Changes to an antibody Fv directed at ribosomal protein uL18

The target is the bacterial large ribosomal subunit protein uL18: MSKNKTKLSKKIQRLSSSRFRLSVKKSNQHIYAQVIDDKNNVTLVSSSSLKSDLKKGIEQAKLVGVDLAKKAKAKKIDSVYLDRGKLRYIGRLKVLCESARENGLII

The starting Fv, with each chain numbered sequentially, is: VH: EVQLQQSGAELVKPGASVKLSCKASGYNFLVYDIHWVKQRPGRGLEWIGRIFPYYDDTKYNEKFKSKATLTVDKPSSTAYMQLSSLTSEDSAVYYCARYLEVPVRSFAYWGQGTTLTVSS VL: QAVVTQESALTTSPGETVTLTCRSSTGAVTTGNYANWVQEKPDHLFTGLIGGTSNRLPGVPARFSGSLIGNKAALTITGAQTEDEAIYFCALFYNVTWVFGGGTKLTVL

Structure prediction before any mutation:
């Protein structure tokens, strides 16, 4: 198999999970995170670096991680599962997740 | 050069409040935690709490929740710790420290300490 | 509340290897405790050495290394020098809080 999971396998996993899904996307300039309820097809929490004045990607990832954990707590979401897609668990993704964990979000 | 410059020694009476300061320079103050630590002779170090300046987000050691209040002034890059209802048990040296999350997750830089003496 | 325990004192000689340990009352120390080592010299001069278990801070001499040994965090000084005489504190992360140890006085004779 050329990929870790097929498109259909990912959809089945999302719909069968008991935890909400943390989805992270990156561009060259910014990082975005969402907590998604796949059963109801809604985003419960979102955060991004778009409106920050920060230019360094690691600082942006830290900021988003802290904000995500705060917003999740406000919605009484204690635990999520990470959907990293094709991303490796390094760099900006790792910083975002570690910042969220340090602020109480179970990932 | 990263520096944390703390306010000078304080001599105060029981029951009063005091506000200690920690002025940061040499880095982006907004995106790094500032931690506060208490040191008494023979008692090691006690973690009081920390603040993330960008969001004014605080976490406290439960022991200190009713004692300490952490704030920042973003324009001056200064962190503050207010200690209330002072008793002799609050006499100590208090440090601020910058926490460096990446790459090393460490208390990388420390202030010089502020000596607080609570005496009748 | 968790308790972090360190040796109260250790003595070594210049050129020797010495290992300081940091034990958690809650169980084995893991990488999730982000073990930190901080050096205190006279007068109240604090310097961070190690964070995240094994990561040396910039400017810290290579003779300082951090690791997990058995169920404890450890700071090893390989080839101790007289200027390494100091008090060494460890700190462990528990969820969103930190706990410091009592400190180890290292004497280099």
């Amino acid at each position: 198999m050329s990929k870790n999971k097929t498109k259909l396998s990912k959809k089945i996993q999302r719909l069968s999970s008991s935890r909400f899904r943390l989805s992270v996307k990156k561009s060259n300039q910014h990082i975005y995170a969402q907590v998604i309820d796949d059963k109801n097809n809604v985003t419960l929490v979102s955060s991004s670096s778009l409106k920050s004045d920060l230019k360094k990607g690691i600082e942006q990832a830290k900021l988003v991680g802290v904000d995500l954990a705060k917003k999740a707590k406000a919605k009484k979401i204690d635990s999520v599962y990470l959907d990293r897609g094709k991303l490796r668990y390094i760099g900006r993704l790792k910083v975002l997740c570690e910042s969220a964990r340090e602020n109480g979000l179970i990932i | 050069e990263v520096q944390l410059q703390q306010s000078g020694a304080e001599l105060v009476k029981p029951g009063a409040s005091v506000k200690l300061s920690c002025k940061a320079s040499g880095y982006n103050f907004l995106v790094y935690d500032i931690h506060w630590v208490k040191q008494r002779p023979g008692r090691g170090l006690e973690w009081i709490g920390r603040i993330f300046p960008y969001y004014d987000d605080t976490k406290y050691n439960e022991k200190f929740k009713s004692k300490a209040t952490l704030t920042v002034d973003k324009p001056s890059s200064t962190a503050y710790m207010q200690l209330s209802s002072l008793t002799s048990e609050d006499s100590a040296v208090y440090y601020c420290a910058r926490y460096l999350e990446v790459p090393v997750r460490s208390f990388a830089y420390w202030g010089q300490g502020t000596t607080l003496t609570v005496s009748s | 509340q968790a308790v972090v325990t360190q040796e109260s004192a250790l003595t070594t000689s210049p050129g020797e290897t010495v290992t300081l340990t940091c034990r958690s009352s809650t169980g084995a120390v893991t990488t999730g405790n982000y073990a930190n080592w901080v050096q205190e010299k006279p007068d109240h001069l604090f310097t961070g050495l190690i964070g995240g278990t094994s990561n040396r801070l910039p400017g810290v001499p290579a003779r300082f290394s951090g690791s997990l040994i058995g169920n404890k965090a450890a700071l090893t000084i390989t080839g101790a020098q007289t200027e390494d005489e100091a008090i060494y504190f460890c700190a462990l992360f528990y969820n969103v809080t930190w706990v410091f140890g009592g400190g180890t006085k290292l004497t280099v004779l």

All structures and binding effects described here are computed predictions, and none has been measured.

The first mutant is H:F52Y/H:Y55P, in CDR-H2 (H: and L: mark the binder's heavy and light chains, and target residues have no prefix). H:F52 lies against K62, L63 and V66, while H:Y55 covers L63, V66, D67 and K70. Relative to the starting design, the pair greatly weakens the predicted association. No reliable pose emerges. Proline removes an aromatic ring and constrains the backbone, which makes it a suspect, but its effect cannot be separated from that of the new hydroxyl.

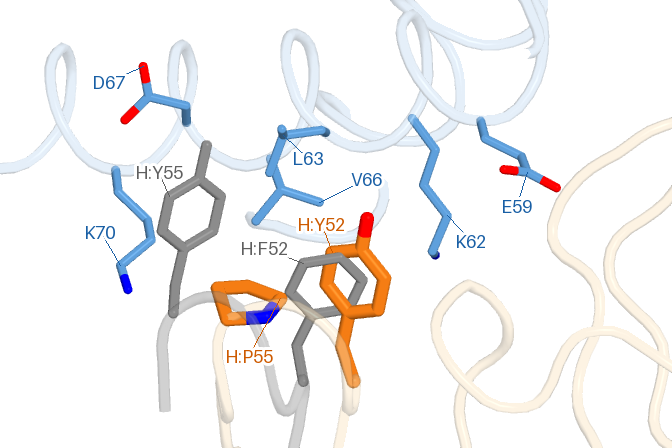
H:F52Y/H:Y55P is shown with old side chains in gray, new ones in orange, and target residues E59, K62, L63, V66, D67 and K70 in blue. Throughout, dashed lines are the polar contacts of just the one model drawn; a bond that most other predictions lack is treated as absent in the text.

H:V31L/H:V102F enlarges two valines: H:V31 in CDR-H1, which touches L54 and E59, and H:V102 in CDR-H3, which touches V95. The modelled grip on the target tightens, and this mutant becomes the incumbent. H:L31 adds L63 and a backbone hydrogen bond to K62, while H:F102 spreads across K94, V95 and E98. Burying more surface probably outweighs the losses elsewhere, including the hydrogen bond from H:N28 to E59, though either change could be responsible.

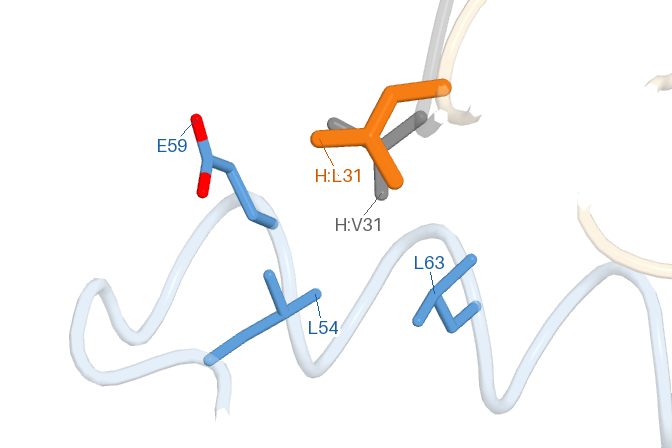
H:V31L is shown with target residues L54, E59 and L63.

In CDR-L3, L:F93P replaces a ring that rests on E102. With this change, the binder's predicted hold loosens sharply. The proline makes no lasting contact with the target, and L:Y34 also comes off E102, although H:Y99 now packs there. The phenylalanine likely helps enclose the glutamate's side chain, and proline may distort the loop as well as leaving a gap.

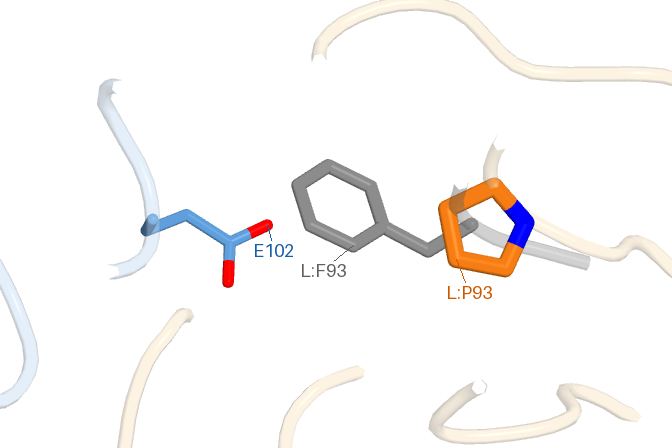
L:F93P is shown with target residue E102.

H:F102L puts an aliphatic side chain in place of the CDR-H3 ring lying over K94, V95 and E98. Computed affinity decreases against the incumbent. Leucine reaches the same residues, so the identity of its partners does not explain the difference. A broad, flat ring may simply cover this helical surface more closely than a smaller, branched group can.

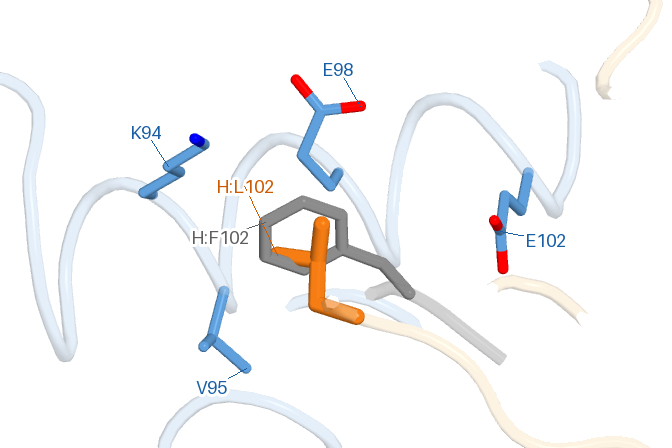
H:F102L is shown with target residues K94, V95, E98 and E102.

H:Y32W enlarges a CDR-H1 residue that only grazes K62. After the change, predicted affinity is much lower. Tryptophan is no more engaged than tyrosine was, but other contacts move: H:F52 gains K62 and H:D57 forms a salt bridge with K70, while H:F102 loses K94 and E98. The bulkier ring may act indirectly, by disturbing how CDR-H3 sits.

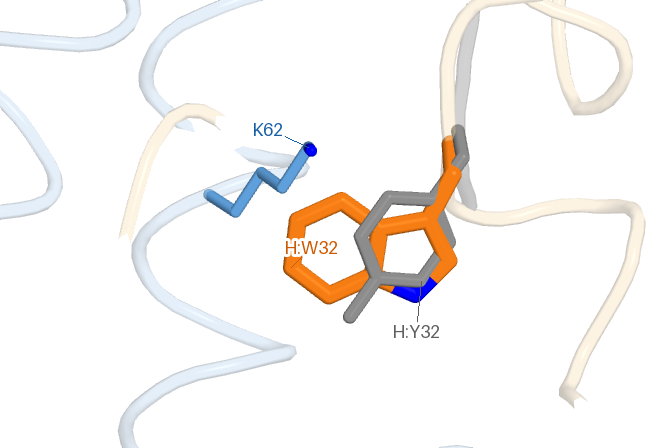
H:Y32W is shown with target residue K62.

H:Y55F removes the hydroxyl from a CDR-H2 tyrosine that lies along L63, V66 and D67 and hydrogen bonds to the L63 backbone. The change strengthens the predicted association and is carried forward. Phenylalanine keeps that packing and extends it to K70, while H:L31 loses touch with L63. The hydrogen bond seems not to repay the cost of taking a hydroxyl out of water, and a plain ring may settle better against the nonpolar parts of these side chains.

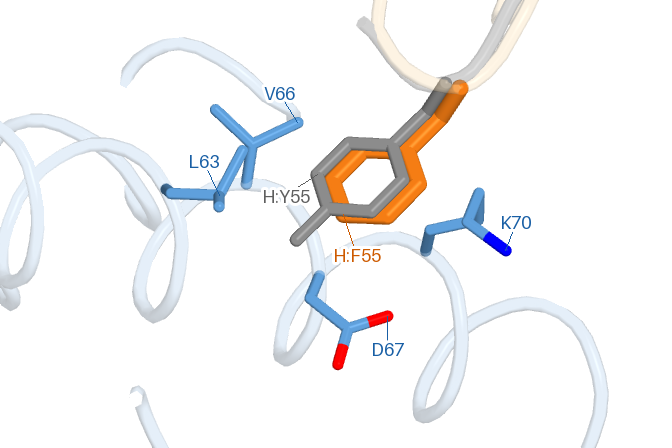
H:Y55F is shown with target residues L63, V66, D67 and K70.

H:F55T/H:K59L exchanges that ring, with its contacts from L63 to K70, for threonine, and removes a CDR-H2 lysine close to the similarly charged K73. The mutant's computed grip loosens severely, and its placement on the target is too uncertain to interpret. Relieving a repulsion should in principle help, so loss of the ring is the likelier cause, although the pair does not establish that.

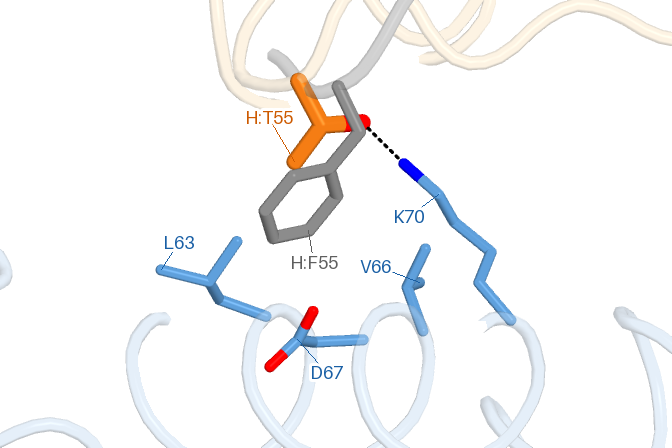
H:F55T is shown with target residues L63, V66, D67 and K70.

H:R105H/L:V96H alters both third loops. H:R105 forms salt bridges with E98 and E102, and L:V96 sits against N103. With the two histidines, the predicted hold becomes far looser, and there is no trustworthy pose to examine. Histidine is shorter than arginine and mostly neutral, so it would be a poor partner for the glutamates. It may also fit badly in the space of the light-chain valine.

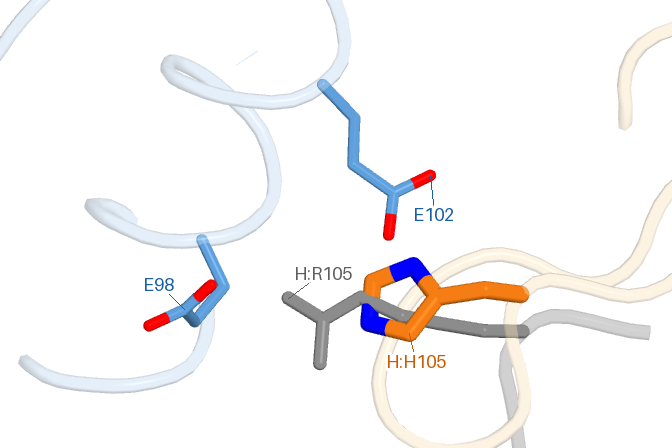
H:R105H is shown with target residues E98 and E102.

H:L31V/H:Y99L restores the original CDR-H1 valine and replaces a CDR-H3 tyrosine. H:L31 touches L54 and E59 and has a backbone hydrogen bond to K62, while H:Y99 hydrogen bonds to E102. Predicted affinity increases, and both changes enter the incumbent. H:V31 keeps L54 and E59, and H:L99 only brushes E102. H:N28 recovers its hydrogen bond to E59 and packs there too, but L:Y34 leaves E102 and the acidic H:D33 ends up near it. These mixed shifts do not clearly explain the gain, which cannot be assigned to either change alone.

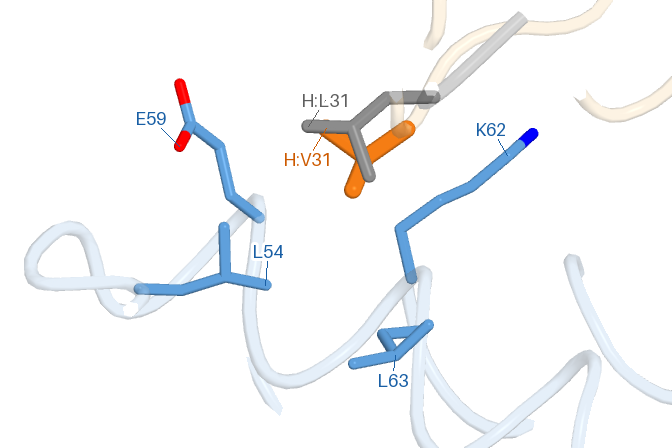
H:L31V is shown with target residues L54, E59, K62 and L63.

H:Y54M/H:R105K changes a CDR-H2 tyrosine resting on L63, together with the arginine, which now lies against E102 and holds E98 through a salt bridge and a hydrogen bond to its backbone. Afterwards, modelled affinity is much lower. Methionine still meets L63, and lysine pairs with E102 but lets go of E98. Keeping the charge may be insufficient without arginine's reach and multiple hydrogen bond donors, though the missing tyrosine could matter as much.

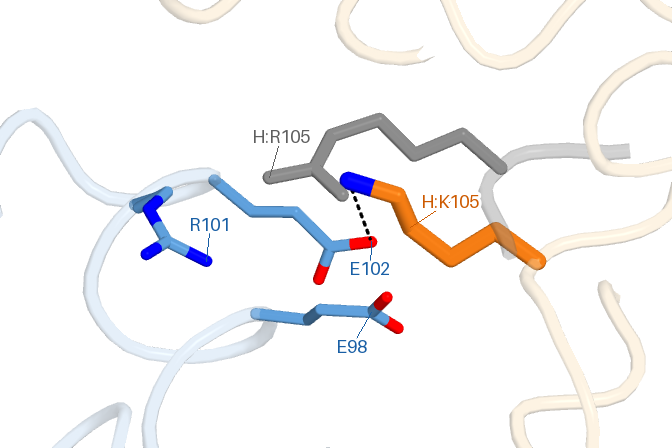
H:R105K is shown with target residues E98, R101 and E102.

H:Y54N/L:Y34D substitutes small polar residues for two tyrosines, the first on L63 and the second, in CDR-L1, hydrogen bonded to E98. Relative to the incumbent, this greatly weakens the computed association. The binder shifts on the target, leaving H:N54 scarcely in reach of L63 and L:D34 without a stable partner. Lost packing probably contributes, as may an added negative charge facing an acidic stretch of helix.

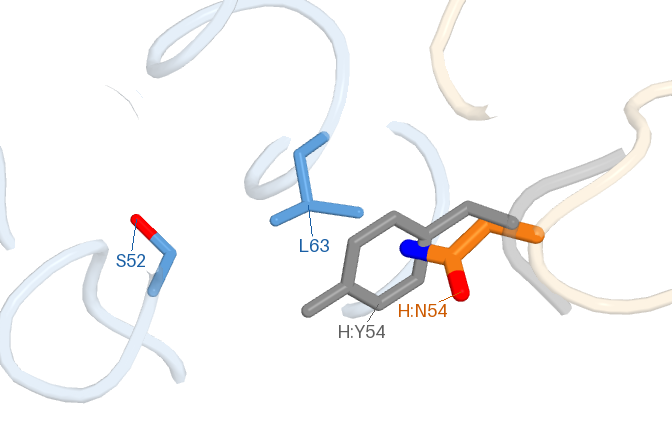
H:Y54N is shown with target residues S52 and L63.

H:Y32F/H:Y54L makes two tyrosine positions more hydrophobic. H:Y32 now skims I58 and E59, and H:Y54 leans on L63. The predicted grip loosens markedly. No dependable pose is obtained, so contacts offer no explanation, and the loss could come from either the missing hydroxyl in CDR-H1 or the missing ring in CDR-H2.

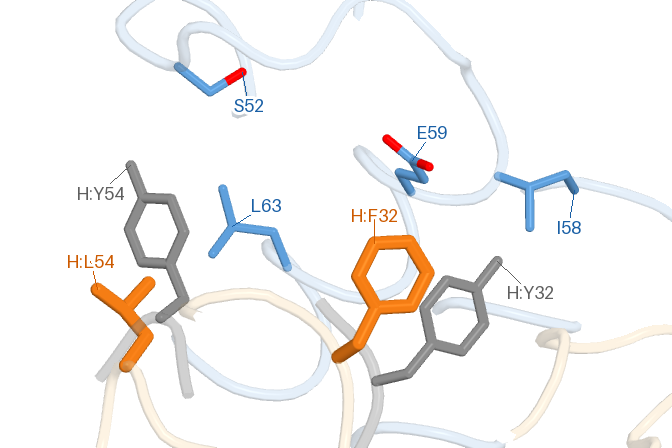
H:Y32F/H:Y54L is shown with target residues S52, I58, E59 and L63.

H:F55Y returns the hydroxyl to the ring that covers L63, V66, D67 and K70. With it, the modelled hold loosens. Tyrosine retains the other contacts but loses K70, mirroring the earlier change in the opposite direction. Seeing the same preference in two backgrounds supports the idea that this patch suits a wholly nonpolar ring.

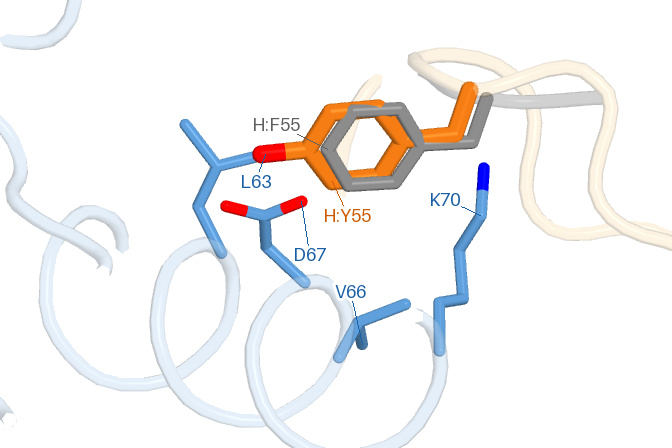
H:F55Y is shown with target residues L63, V66, D67 and K70.

H:F52I/L:F93Y alters the heavy-chain phenylalanine on K62, L63 and V66 and the light-chain one on E102. Expected affinity decreases against the incumbent. Isoleucine reaches only V66, and the tyrosine trades packing on E102 for a hydrogen bond to its backbone. H:Y32 also takes over from H:N28 at E59. The new polar contacts apparently fail to make up for the reduced packing.

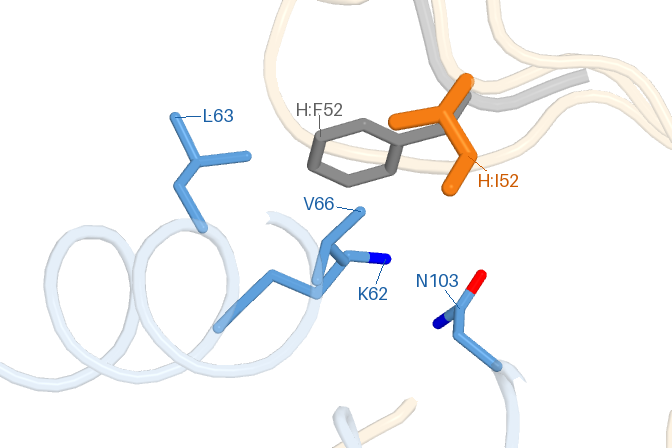
H:F52I is shown with target residues K62, L63, V66 and N103.

H:L99D/H:F102V falls within CDR-H3, where H:L99 lightly touches E102 and H:F102 now sits on I58 and V95. After these changes, predicted affinity is lower. The aspartate brings its negative charge close to E102, the valine has no persistent contact, and H:E101 loses its salt bridge to K62. Both repulsion and an uncovered hydrophobic patch are plausible causes.

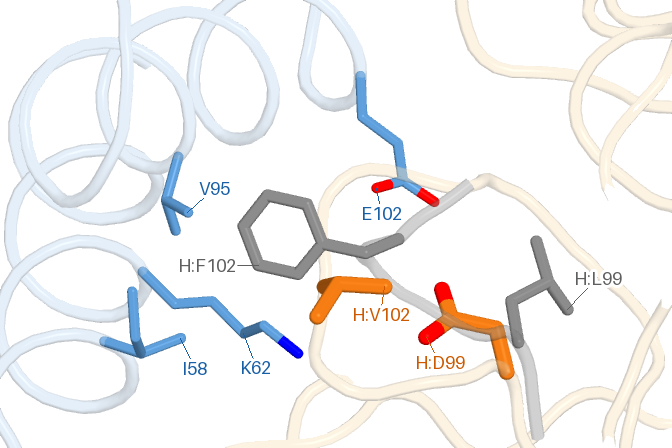
H:L99D/H:F102V is shown with target residues I58, K62, V95 and E102.

H:E101Q neutralizes the CDR-H3 glutamate that lies against K62 and forms that salt bridge. The predicted association is essentially unaltered, and the incumbent stays. Glutamine packs against I58 and V95 instead. Either the new packing compensates, or the salt bridge is worth little once the cost of desolvating its charges is paid.

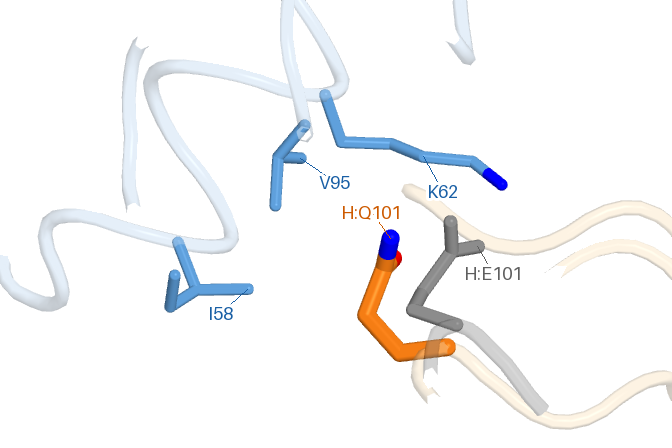
H:E101Q is shown with target residues I58, K62 and V95.

H:V31G removes the CDR-H1 side chain that meets L54 and E59. The mutant's computed grip loosens. Glycine makes only glancing contact with L54 and K62. Elsewhere, H:Y32 replaces H:N28 at E59, H:D33 pairs with K62, and H:D57 no longer packs against K70. Valine probably fills a small space at this edge and may also steady a loop that glycine leaves more flexible.

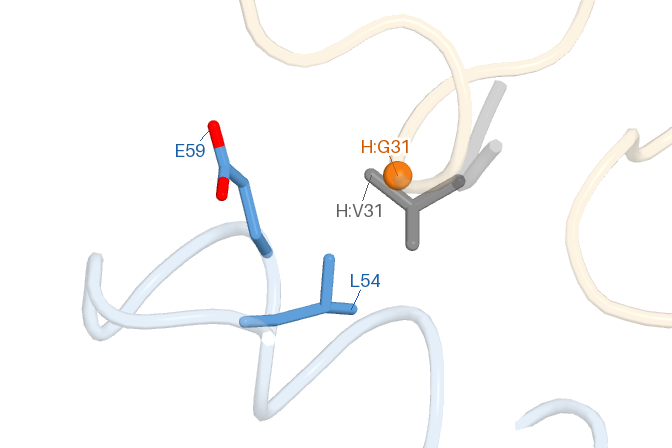
H:V31G is shown with target residues L54 and E59.

H:Y54I places a branched aliphatic residue where the CDR-H2 tyrosine rests on L63. With this single change, the predicted hold loosens greatly. Isoleucine still touches L63, while H:Y32 engages E59 and H:N28 stops packing against it, which hardly accounts for so large an effect. Since methionine, asparagine and leucine here also appear in much poorer mutants, the tyrosine may supply a shape or a support for the loop that hydrophobicity alone does not.

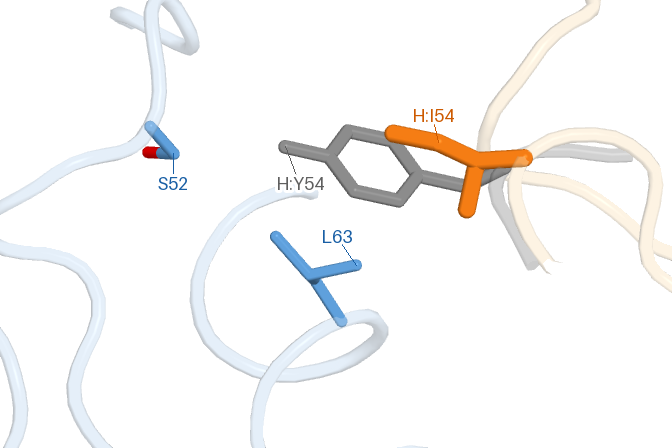
H:Y54I is shown with target residues S52 and L63.

The best design overall carries H:Y55F/H:Y99L/H:V102F and is predicted to bind far more strongly than the start, with a confidently modelled interface: VH: EVQLQQSGAELVKPGASVKLSCKASGYNFLVYDIHWVKQRPGRGLEWIGRIFPYFDDTKYNEKFKSKATLTVDKPSSTAYMQLSSLTSEDSAVYYCARLLEFPVRSFAYWGQGTTLTVSS VL: QAVVTQESALTTSPGETVTLTCRSSTGAVTTGNYANWVQEKPDHLFTGLIGGTSNRLPGVPARFSGSLIGNKAALTITGAQTEDEAIYFCALFYNVTWVFGGGTKLTVL

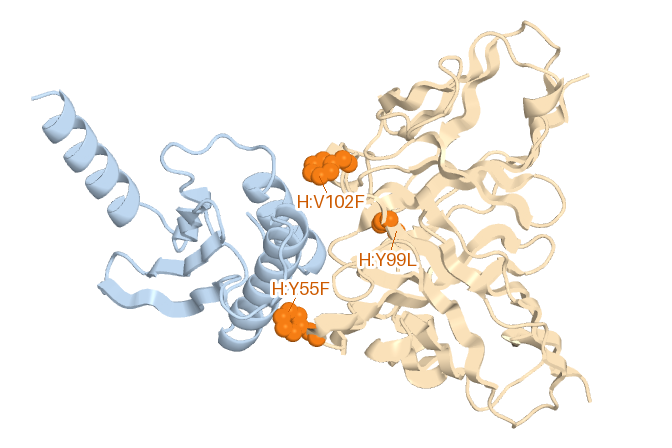
The final complex is shown with the target in pale blue, the binder in pale orange, and side chains that differ from the start as orange spheres.

Taken together, the predictions favor aromatic rings laid against the target's helices. The surface from K62 to K70 is carried by H:F52, H:Y54 and H:F55, with single changes supporting tyrosine over isoleucine at H:54 and phenylalanine over tyrosine at H:55. On the patch formed by I58 and V95, phenylalanine at H:102 is the favored occupant, and a small hydrophobic residue such as H:V31 suits the edge at L54 and E59.

Around the acidic E98 and E102, the favored arrangement has H:R105 supplying positive charge, L:Y34 a hydrogen bond and L:F93 a packing surface, with H:R50 and L:V96 meeting the adjacent N103. Of these, only L:F93 is tested alone, and H:R50 is never varied. There is more latitude at H:99, where leucine serves without a hydrogen bond, and at H:101, where glutamine does about as well as glutamate.

The predictions argue against proline in place of the contacting rings, smaller side chains at those positions, glycine at H:31, tryptophan at H:32 and, more tentatively, new acidic residues facing E98 and E102. Close nonpolar packing generally appears to be worth more on this target than an additional hydrogen bond.